Sequence changes in a nanobody against an ACT domain-containing protein

The target is an ACT domain-containing protein from Eubacteriales, and the sequence used here may be one domain of it. ACT domains are small folds that often serve as regulatory modules, many of them sensing amino acids.

Target sequence: MSIKQVSIFIENATGQLADVTKFIADNNINLRALCIADSQDFGIVRIICENPENTVETLSDAGFVTKITEVFAVELTDEAGSLSKALRVLADAGVEVEYTYAFLSTKKNATAYMIFRVDDNEKAIKALTDKNINIISQTDIF

The binder is a nanobody, a single antibody domain of 112 residues that reaches its target mainly through three loops, CDR1, CDR2 and CDR3. Residues in both chains are numbered sequentially along the sequence shown.

Starting binder sequence: EVQLVESGGGLVQAGGSLRLSCVASGISIKGDALAWYRQPPGNERDWVATIYGGGTKYADSVKGRFTVSRDNAKNTLYLQMNSLEPEDTATYYCWDILDTIWGQGTLVTVSS

The two are predicted to dock like this:
């Protein structure tokens, strides 16, 4: 059960992040999560948004380099070590985690969602569900 | 399955030229952000060049000598390397920036 992340390339120049985020706001793109990966050479803005295909089209029409990336979301409980447990499950299954980031769920128990990009989504999801770790669908996020 | 496969490495004399290829499968590279990195023996990977829809960028150490380009019909990224120096000896990798995918690498050895 995968989630569609929109990934946006930005040049590593002053003001580029502000320009991208202003463009997102001006086009009323409803975000649930945003993560920035930065290097000296370039940056990547990663977003979870309500309409990922339409968002990619809007960004591409404006000249941004974008892609949809298949990721998955894990619901973390309000227990200490829940992230560590999920990471251990993935490691024991031989799954490589390329990156992860968090956002707050809309549920009232102050739970968090963790987005994961891994080398093998199907293997990761099976390993996590076998250990009763919740995988959250696209529709559950919005 | 998304894959990047580099080729075109080899042994070349200082001052010589090589062209590296990186063939993509499972994705289209048209309009994509792609990069070349290199890993000298016993060192970390260093950025070499980036190509994206609006332009190209180069590391200072290769500017004027290396040219990154792509052929969308062949789904292939190229690195043209001219005026090679022994310090250019490295394993060269292509990198799909937004999909976060590395190729397997191709070795370039520049002899004095």
């Amino acid at each position: 059960m995968s989630i569609k992340q929109v990934s946006i390339f930005i040049e590593n120049a002053t003001g580029q992040l502000a320009d991208v985020t202003k463009f997102i706001a001006d086009n009323n793109i409803n975000l649930r999560a945003l993560c920035i990966a930065d290097s000296q050479d370039f940056g990547i803005v990663r977003i979870i948004c309500e309409n990922p295909e339409n968002t990619v089209e809007t960004l591409s029409d404006a000249g941004f380099v974008t892609k949809i990336t298949e990721v998955f979301a894990v619901e973390l409980t309000d227990e200490a070590g829940s992230l560590s447990k999920a990471l251990r499950v993935l490691a024991d299954a031989g799954v490589e985690v390329e990156y992860t980031y968090a956002f707050l769920s809309t549920k009232k128990n102050a739970t968090a969602y963790m987005i994961f990009r891994v080398d093998d989504n199907e293997k990761a999801i099976k390993a996590l569900t076998d250990k009763n770790i919740n995988i959250i669908s696209q529709t559950d996020i919005f | 399955e998304v894959q990047l496969v580099e080729s075109g490495g080899g042994l070349v004399q200082a001052g010589g030229s090589l062209r590296l290829s990186c063939v993509a499968s499972g994705i289209s590279i048209k309009g994509d952000a792609l990069a070349w990195y290199r890993q000298p023996p016993g060192n970390e990977r260093d950025w070499v060049a980036t190509i994206y829809g609006g332009g190209t960028k180069y590391a200072d150490s290769v500017k004027g000598r290396f040219t990154v380009s792509r052929d969308n019909a062949k789904n292939t990224l190229y690195l043209q390397m001219n005026s090679l120096e022994p310090e250019d000896t490295a394993t060269y990798y292509c990198w799909d920036i937004l999909d976060t995918i590395w190729g397997q690498g191709t070795l370039v050895t520049v002899s004095s």

The site on the target combines a greasy patch with charged surroundings. F9 and I44 lie in strands and F42 in a loop; around them sit the basic K67 and R117 and the acidic E11, D41 and E98. The starting binder covers the patch mainly with I97 and L98 of CDR3, helped by A33 of CDR1 and T50 and Y52 of CDR2, which all rest on F9. Its acids D32, D96 and D99 form salt bridges with K67. Y52 also hydrogen-bonds to the target's E11, T100 to the target's E98, and the framework residue W47 lies against D41. No measurement stands behind what follows: the structures and the outcomes alike are computed, and they remain predictions.

The first candidate carries three edits in CDR3: W95Q, L98P and T100Q. It is predicted to bind much worse than the parent sequence, which is retained. In the parent, W95 only grazes F42, L98 covers F9, I44, V65 and neighbouring residues, and T100 hydrogen-bonds to the target's E98. The model cannot place the edited binder reliably, so no new contacts can be read. Proline is smaller than leucine and restricts the backbone, which may contribute, but the three edits are not separated.

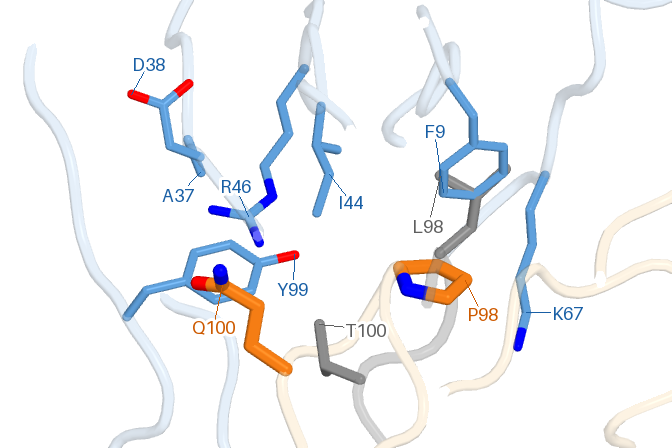
Close-up of L98P and T100Q, with the old side chains in gray, the new ones in orange and target residues, including F9, I44 and K67, in blue. Dashes in these pictures mark polar contacts in a single prediction; the text goes by what most predictions agree on, which may be fewer bonds.

The next candidate edits CDR2 with Y52L and G53A, and CDR3 with I97T. The predicted effect is strongly negative, and the parent sequence stands. Y52 lies against F9 and E11 and hydrogen-bonds to E11; G53 makes slight contact with V65; I97 sits on F9, F42 and I44. None of these contacts can be traced with confidence after the edits. A likely factor is that threonine offers the greasy patch less nonpolar surface than isoleucine, although the loss of the tyrosine could matter as much.

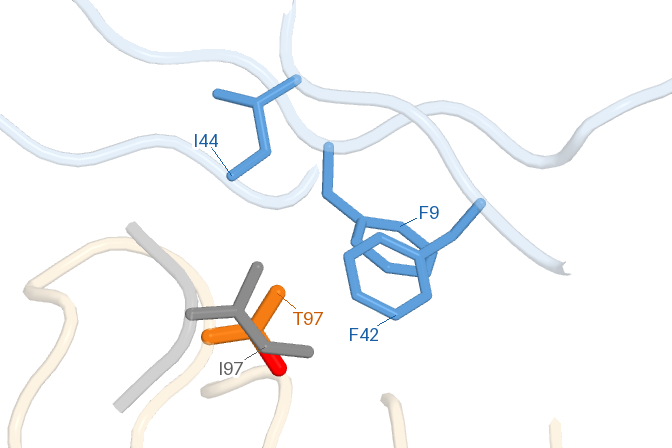
Close-up of I97T with the target residues F9, F42 and I44.

Two neighbouring CDR3 residues change in the following candidate, L98G and D99S. It falls far behind in the prediction, leaving the parent sequence unchanged. L98 makes the broadest greasy contact of the interface, while D99 has a salt bridge with K67 and a backbone hydrogen bond to R117. The edited loop has no dependable placement. Glycine has no side chain to cover the patch and serine has no charge to pair with K67, so the pair plausibly removes both kinds of attraction at once.

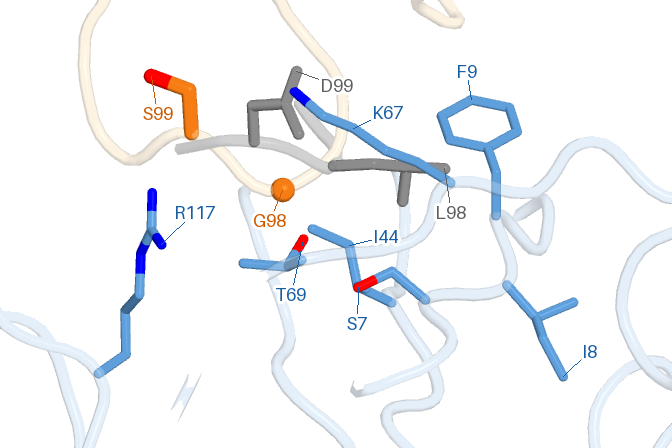
Close-up of L98G and D99S with target residues including F9, I44, K67 and R117.

Another candidate combines T50I in CDR2 with L98E and T100V in CDR3. It is predicted to bind worse, and the parent sequence is kept. T50 rests on F9, L98 covers the greasy patch, and T100 hydrogen-bonds to the target's E98; the new contacts are too uncertain to describe. Placing a charged glutamate where leucine meets F9 and I44 is probably unfavourable, though the other two edits may share the blame.

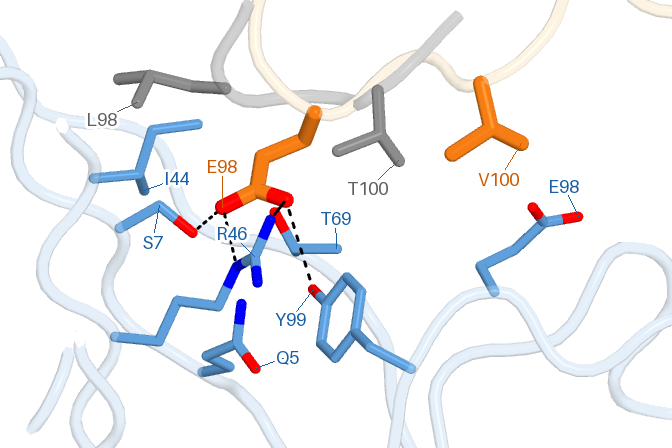
Close-up of L98E and T100V with target residues including S7, I44, T69 and E98.

The next candidate alters adjacent CDR2 positions, Y52W and G53I. It comes out ahead in the prediction, and both edits pass into the parent sequence. W52 still lies against F9 and E11 but gives up the tyrosine's hydrogen bond to E11. I53 makes light contact with G63 and V65, where G53 reached only V65, and the unedited L98 now also touches I8. The larger nonpolar surface of the new side chains may outweigh the lost hydrogen bond; which edit matters more is not resolved.

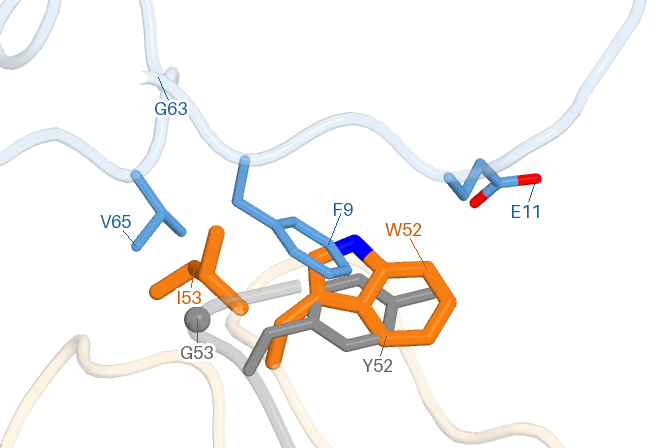
Close-up of Y52W and G53I with the target residues F9, E11, G63 and V65.

A single edit in CDR3, D99Y, defines the next candidate. It is expected to reduce affinity, so D99 stays. The aspartate lies against K67 and forms a salt bridge with it. The tyrosine still touches K67, adds T69 and makes a backbone hydrogen bond to R117, but it carries no negative charge. Losing the charge pairing is the likeliest reason, since contact as such is not lost.

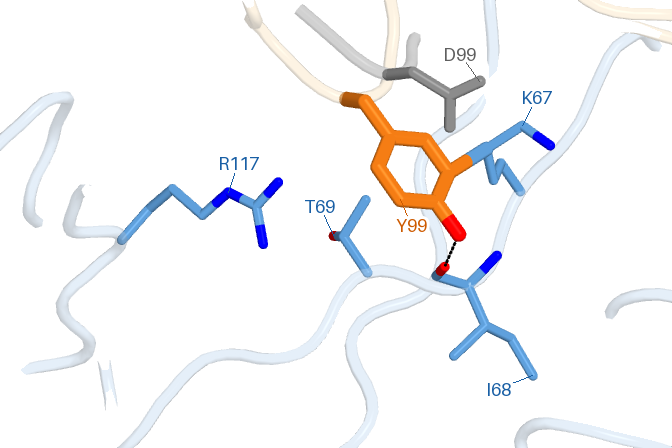
Close-up of D99Y with the target residues K67, I68, T69 and R117.

The same edit returns in a candidate that joins D32K in CDR1 to D99Y in CDR3. The predicted effect is strongly negative, a larger drop than for D99Y alone against the same parent sequence, which again stands. Both original aspartates form salt bridges with K67, and neither replacement has a trustworthy position. A lysine at position 32 would bring positive charge towards the target's own lysine, and repulsion is a reasonable inference for the additional loss.

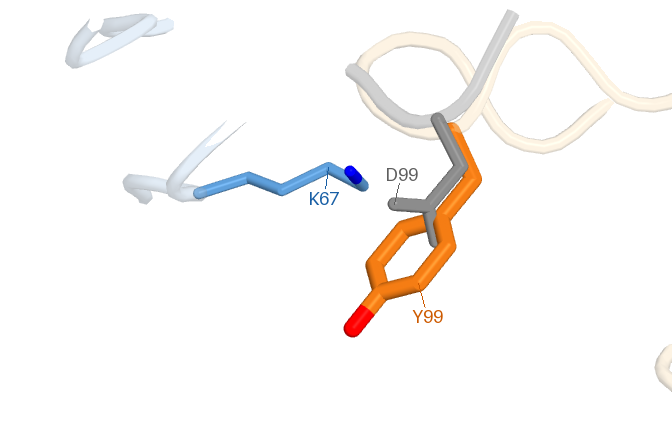
Close-up of D99Y with the target residue K67.

A milder change at the same CDR1 position, D32E, forms a candidate by itself. It is predicted to be neutral, and D32 remains in the parent sequence. The salt bridge with K67 is present before and after. Both side chains are acidic, which fits the absence of any clear difference.

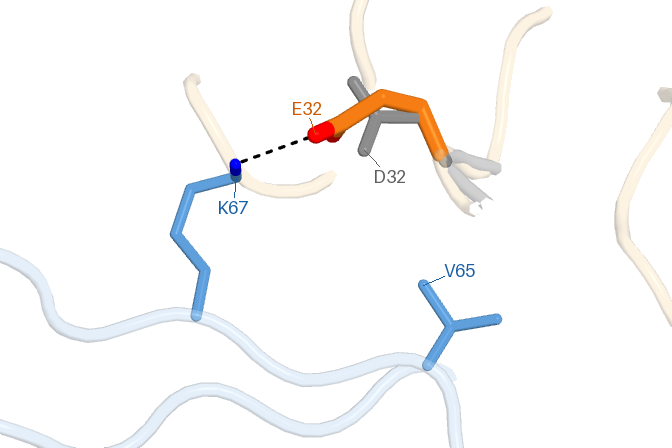
Close-up of D32E with the target residues V65 and K67.

The next candidate has one edit in CDR1, A33Y. It is predicted to bind much worse, and A33 is kept. The alanine rests on F9; with tyrosine, the model loses a reliable placement of the binder. The most probable cause is size, as the bulky ring may not fit where a small side chain sits.

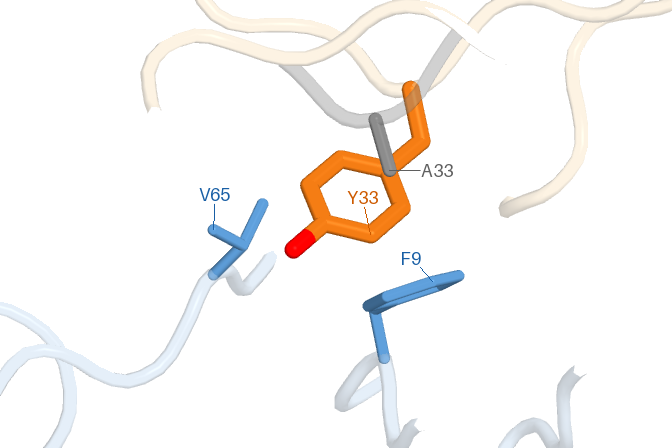
Close-up of A33Y with the target residues F9 and V65.

Three edits follow together: D32N in CDR1, with D96A and I97V in CDR3. The combination is predicted to be neutral, and none of its edits is carried forward. N32 loses the salt bridge and only brushes V65 and K67, A96 has no steady contact where D96 was already marginal, and L98 no longer reaches I8. V97, however, retains F9, F42 and I44. Valine is nonpolar like isoleucine, which may explain why the patch stays covered; why the lost charge costs so little overall is not clear from the contacts.

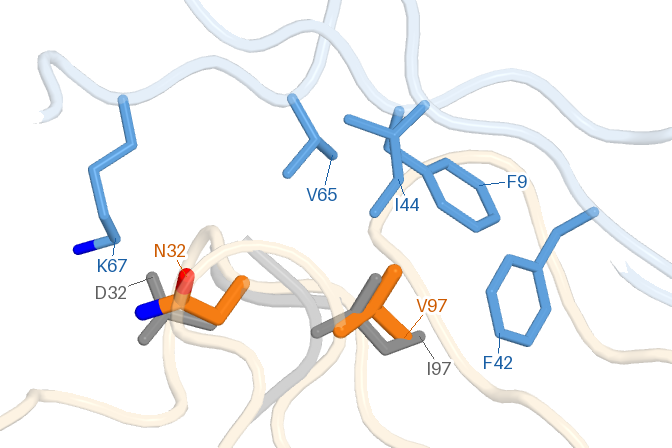
Close-up of I97V and D32N with target residues including F9, F42, I44 and K67.

A further candidate makes one CDR3 edit, W95E. It is predicted to be beneficial, and E95 enters the parent sequence. Tryptophan and glutamate alike make only slight contact with F42. The contacts therefore do not account for the gain, and its origin is left open.

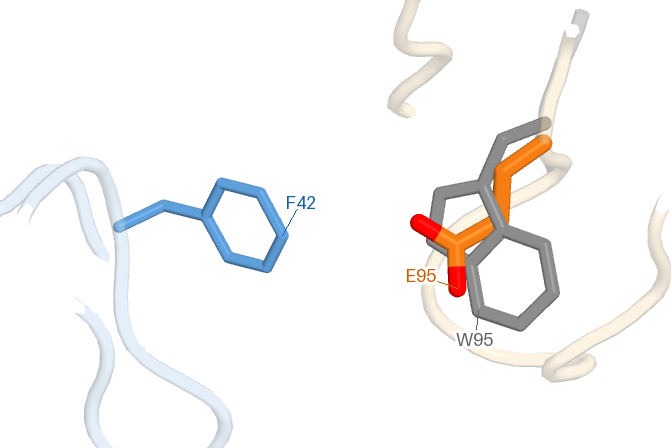
Close-up of W95E with the target residue F42.

The next candidate edits CDR2 with I53L and K57R, and CDR3 with L98V. It comes out far behind in the prediction, so the parent sequence is unchanged. In isolation, several contacts look favourable: L53 lies more firmly against V65, R57 hydrogen-bonds to the backbone of D41, and T100 now rests on the target's E98. V98, however, keeps only S7, F9 and K67, losing I8, I44, V65 and T66. The shorter side chain probably covers too little of the patch, though the edits are not tested apart.

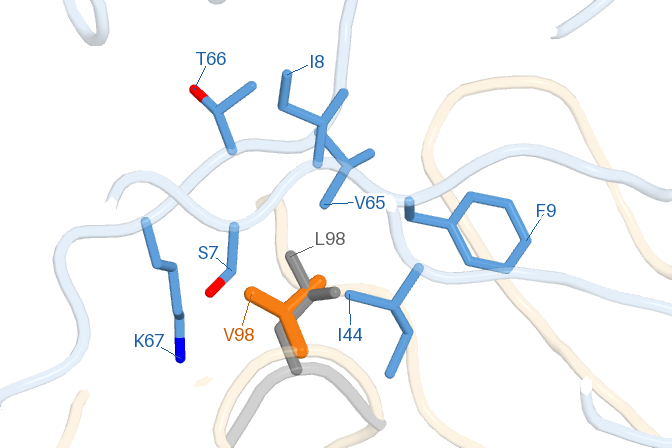
Close-up of L98V with target residues including F9, I44, V65 and K67.

K57Q in CDR2 is then combined with I97Y and D99Q in CDR3. The predicted effect is strongly negative, and the parent sequence is retained. K57 only skims N12, Q40 and D41, whereas I97 covers F9, F42 and I44, and D99 pairs with K67 and has a backbone hydrogen bond to R117. No reliable contacts emerge for the replacements. Glutamine is polar but uncharged, so the lost pairing with K67 is one plausible contributor, alongside the larger, more polar tyrosine.

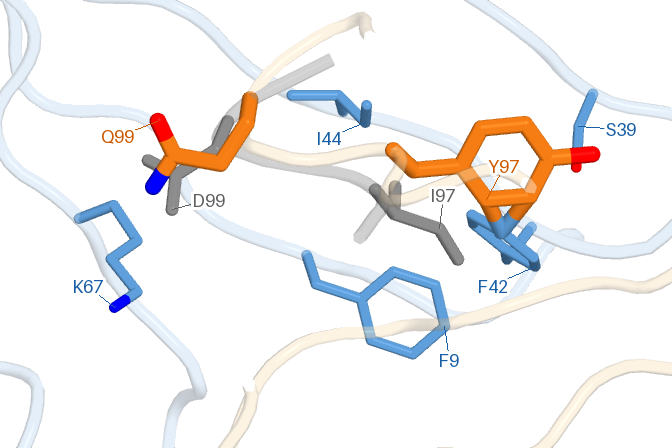
Close-up of I97Y and D99Q with target residues including F9, F42, I44 and K67.

Position 33 in CDR1 is edited again, this time as A33K alone. It is predicted to be strongly deleterious, and the alanine stays. A33 rests on F9, while the lysine has no dependable placement. Lysine is both long and charged, and either property could suit this greasy spot poorly.

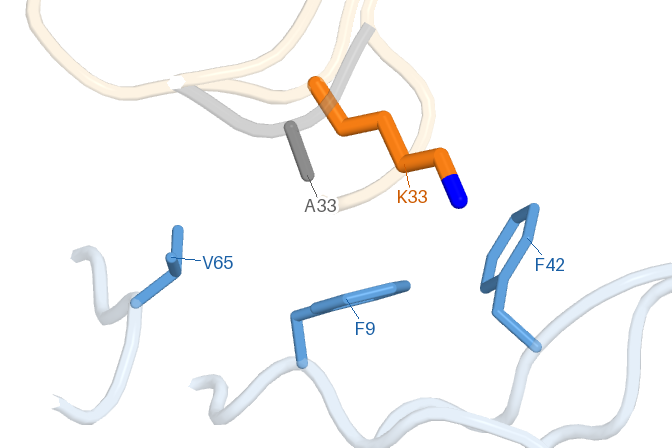
Close-up of A33K with the target residues F9, F42 and V65.

The next candidate joins I53S and K57Q in CDR2 to T100N in CDR3. It is expected to enhance affinity, and all three edits enter the parent sequence. S53 makes the same light contact with G63 and V65 as I53 did, Q57 grazes E11, N12 and D41, and N100 preserves the hydrogen bond to the target's E98. With contacts so little altered, the gain has no clear structural explanation and cannot be assigned to any one edit.

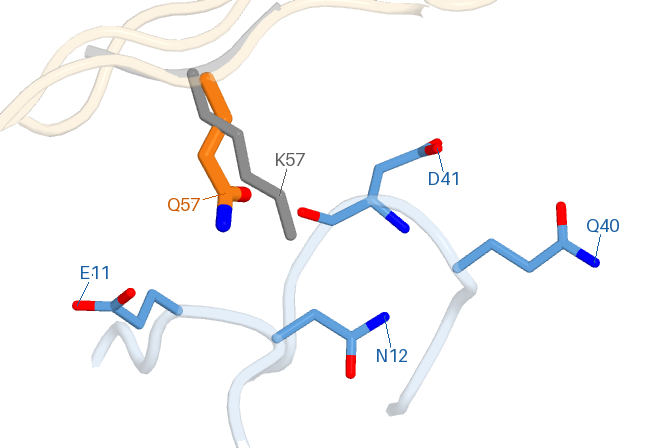
Close-up of K57Q with the target residues E11, N12, Q40 and D41.

This last parent sequence is the best overall. Relative to the starting binder it carries Y52W, G53S, K57Q, W95E and T100N, and it is predicted to bind much better. Its modelled interface is confident and keeps the original greasy core and the acidic contacts with K67.

Final binder sequence: EVQLVESGGGLVQAGGSLRLSCVASGISIKGDALAWYRQPPGNERDWVATIWSGGTQYADSVKGRFTVSRDNAKNTLYLQMNSLEPEDTATYYCEDILDNIWGQGTLVTVSS

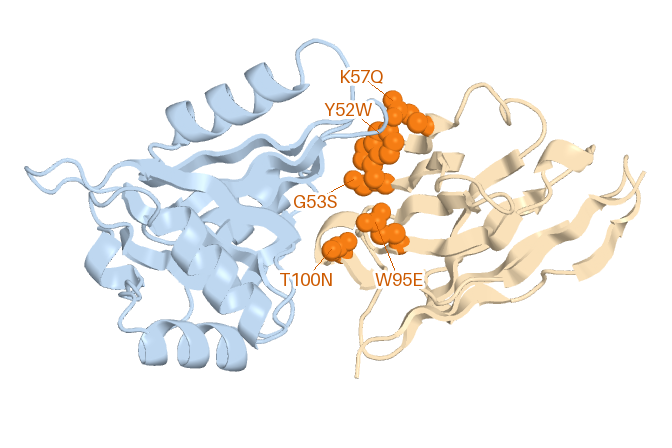
The whole final complex, with the target in pale blue, the binder in pale orange and the side chains that differ from the start as orange spheres.

Taken together, the predictions favor a binder that covers F9, F42 and I44 with nonpolar side chains and meets K67 with acid. Leucine at position 98 is the broadest contact, and every candidate replacing it, with proline, glycine, glutamate or valine, falls behind, though always alongside other edits. Position 97 favors a branched nonpolar residue: isoleucine serves well and valine appears tolerable, while threonine and tyrosine occur only in losing combinations. Position 33 calls for a small side chain, as tyrosine and lysine each fail alone. Aspartate is favored at 99, where tyrosine alone is worse. At 32 either acid serves, lysine is best avoided, and asparagine is tolerated in one combination, so that salt bridge seems helpful rather than essential. Tryptophan at 52 suits F9, with the caveat that it arrives together with an edit at 53. A small polar residue at 100, threonine or asparagine, keeps the hydrogen bond to the target's E98. Glutamate at 95 is favored on its own evidence, but for reasons the contacts do not show, and the benefit of serine at 53 and glutamine at 57 is established only in combination.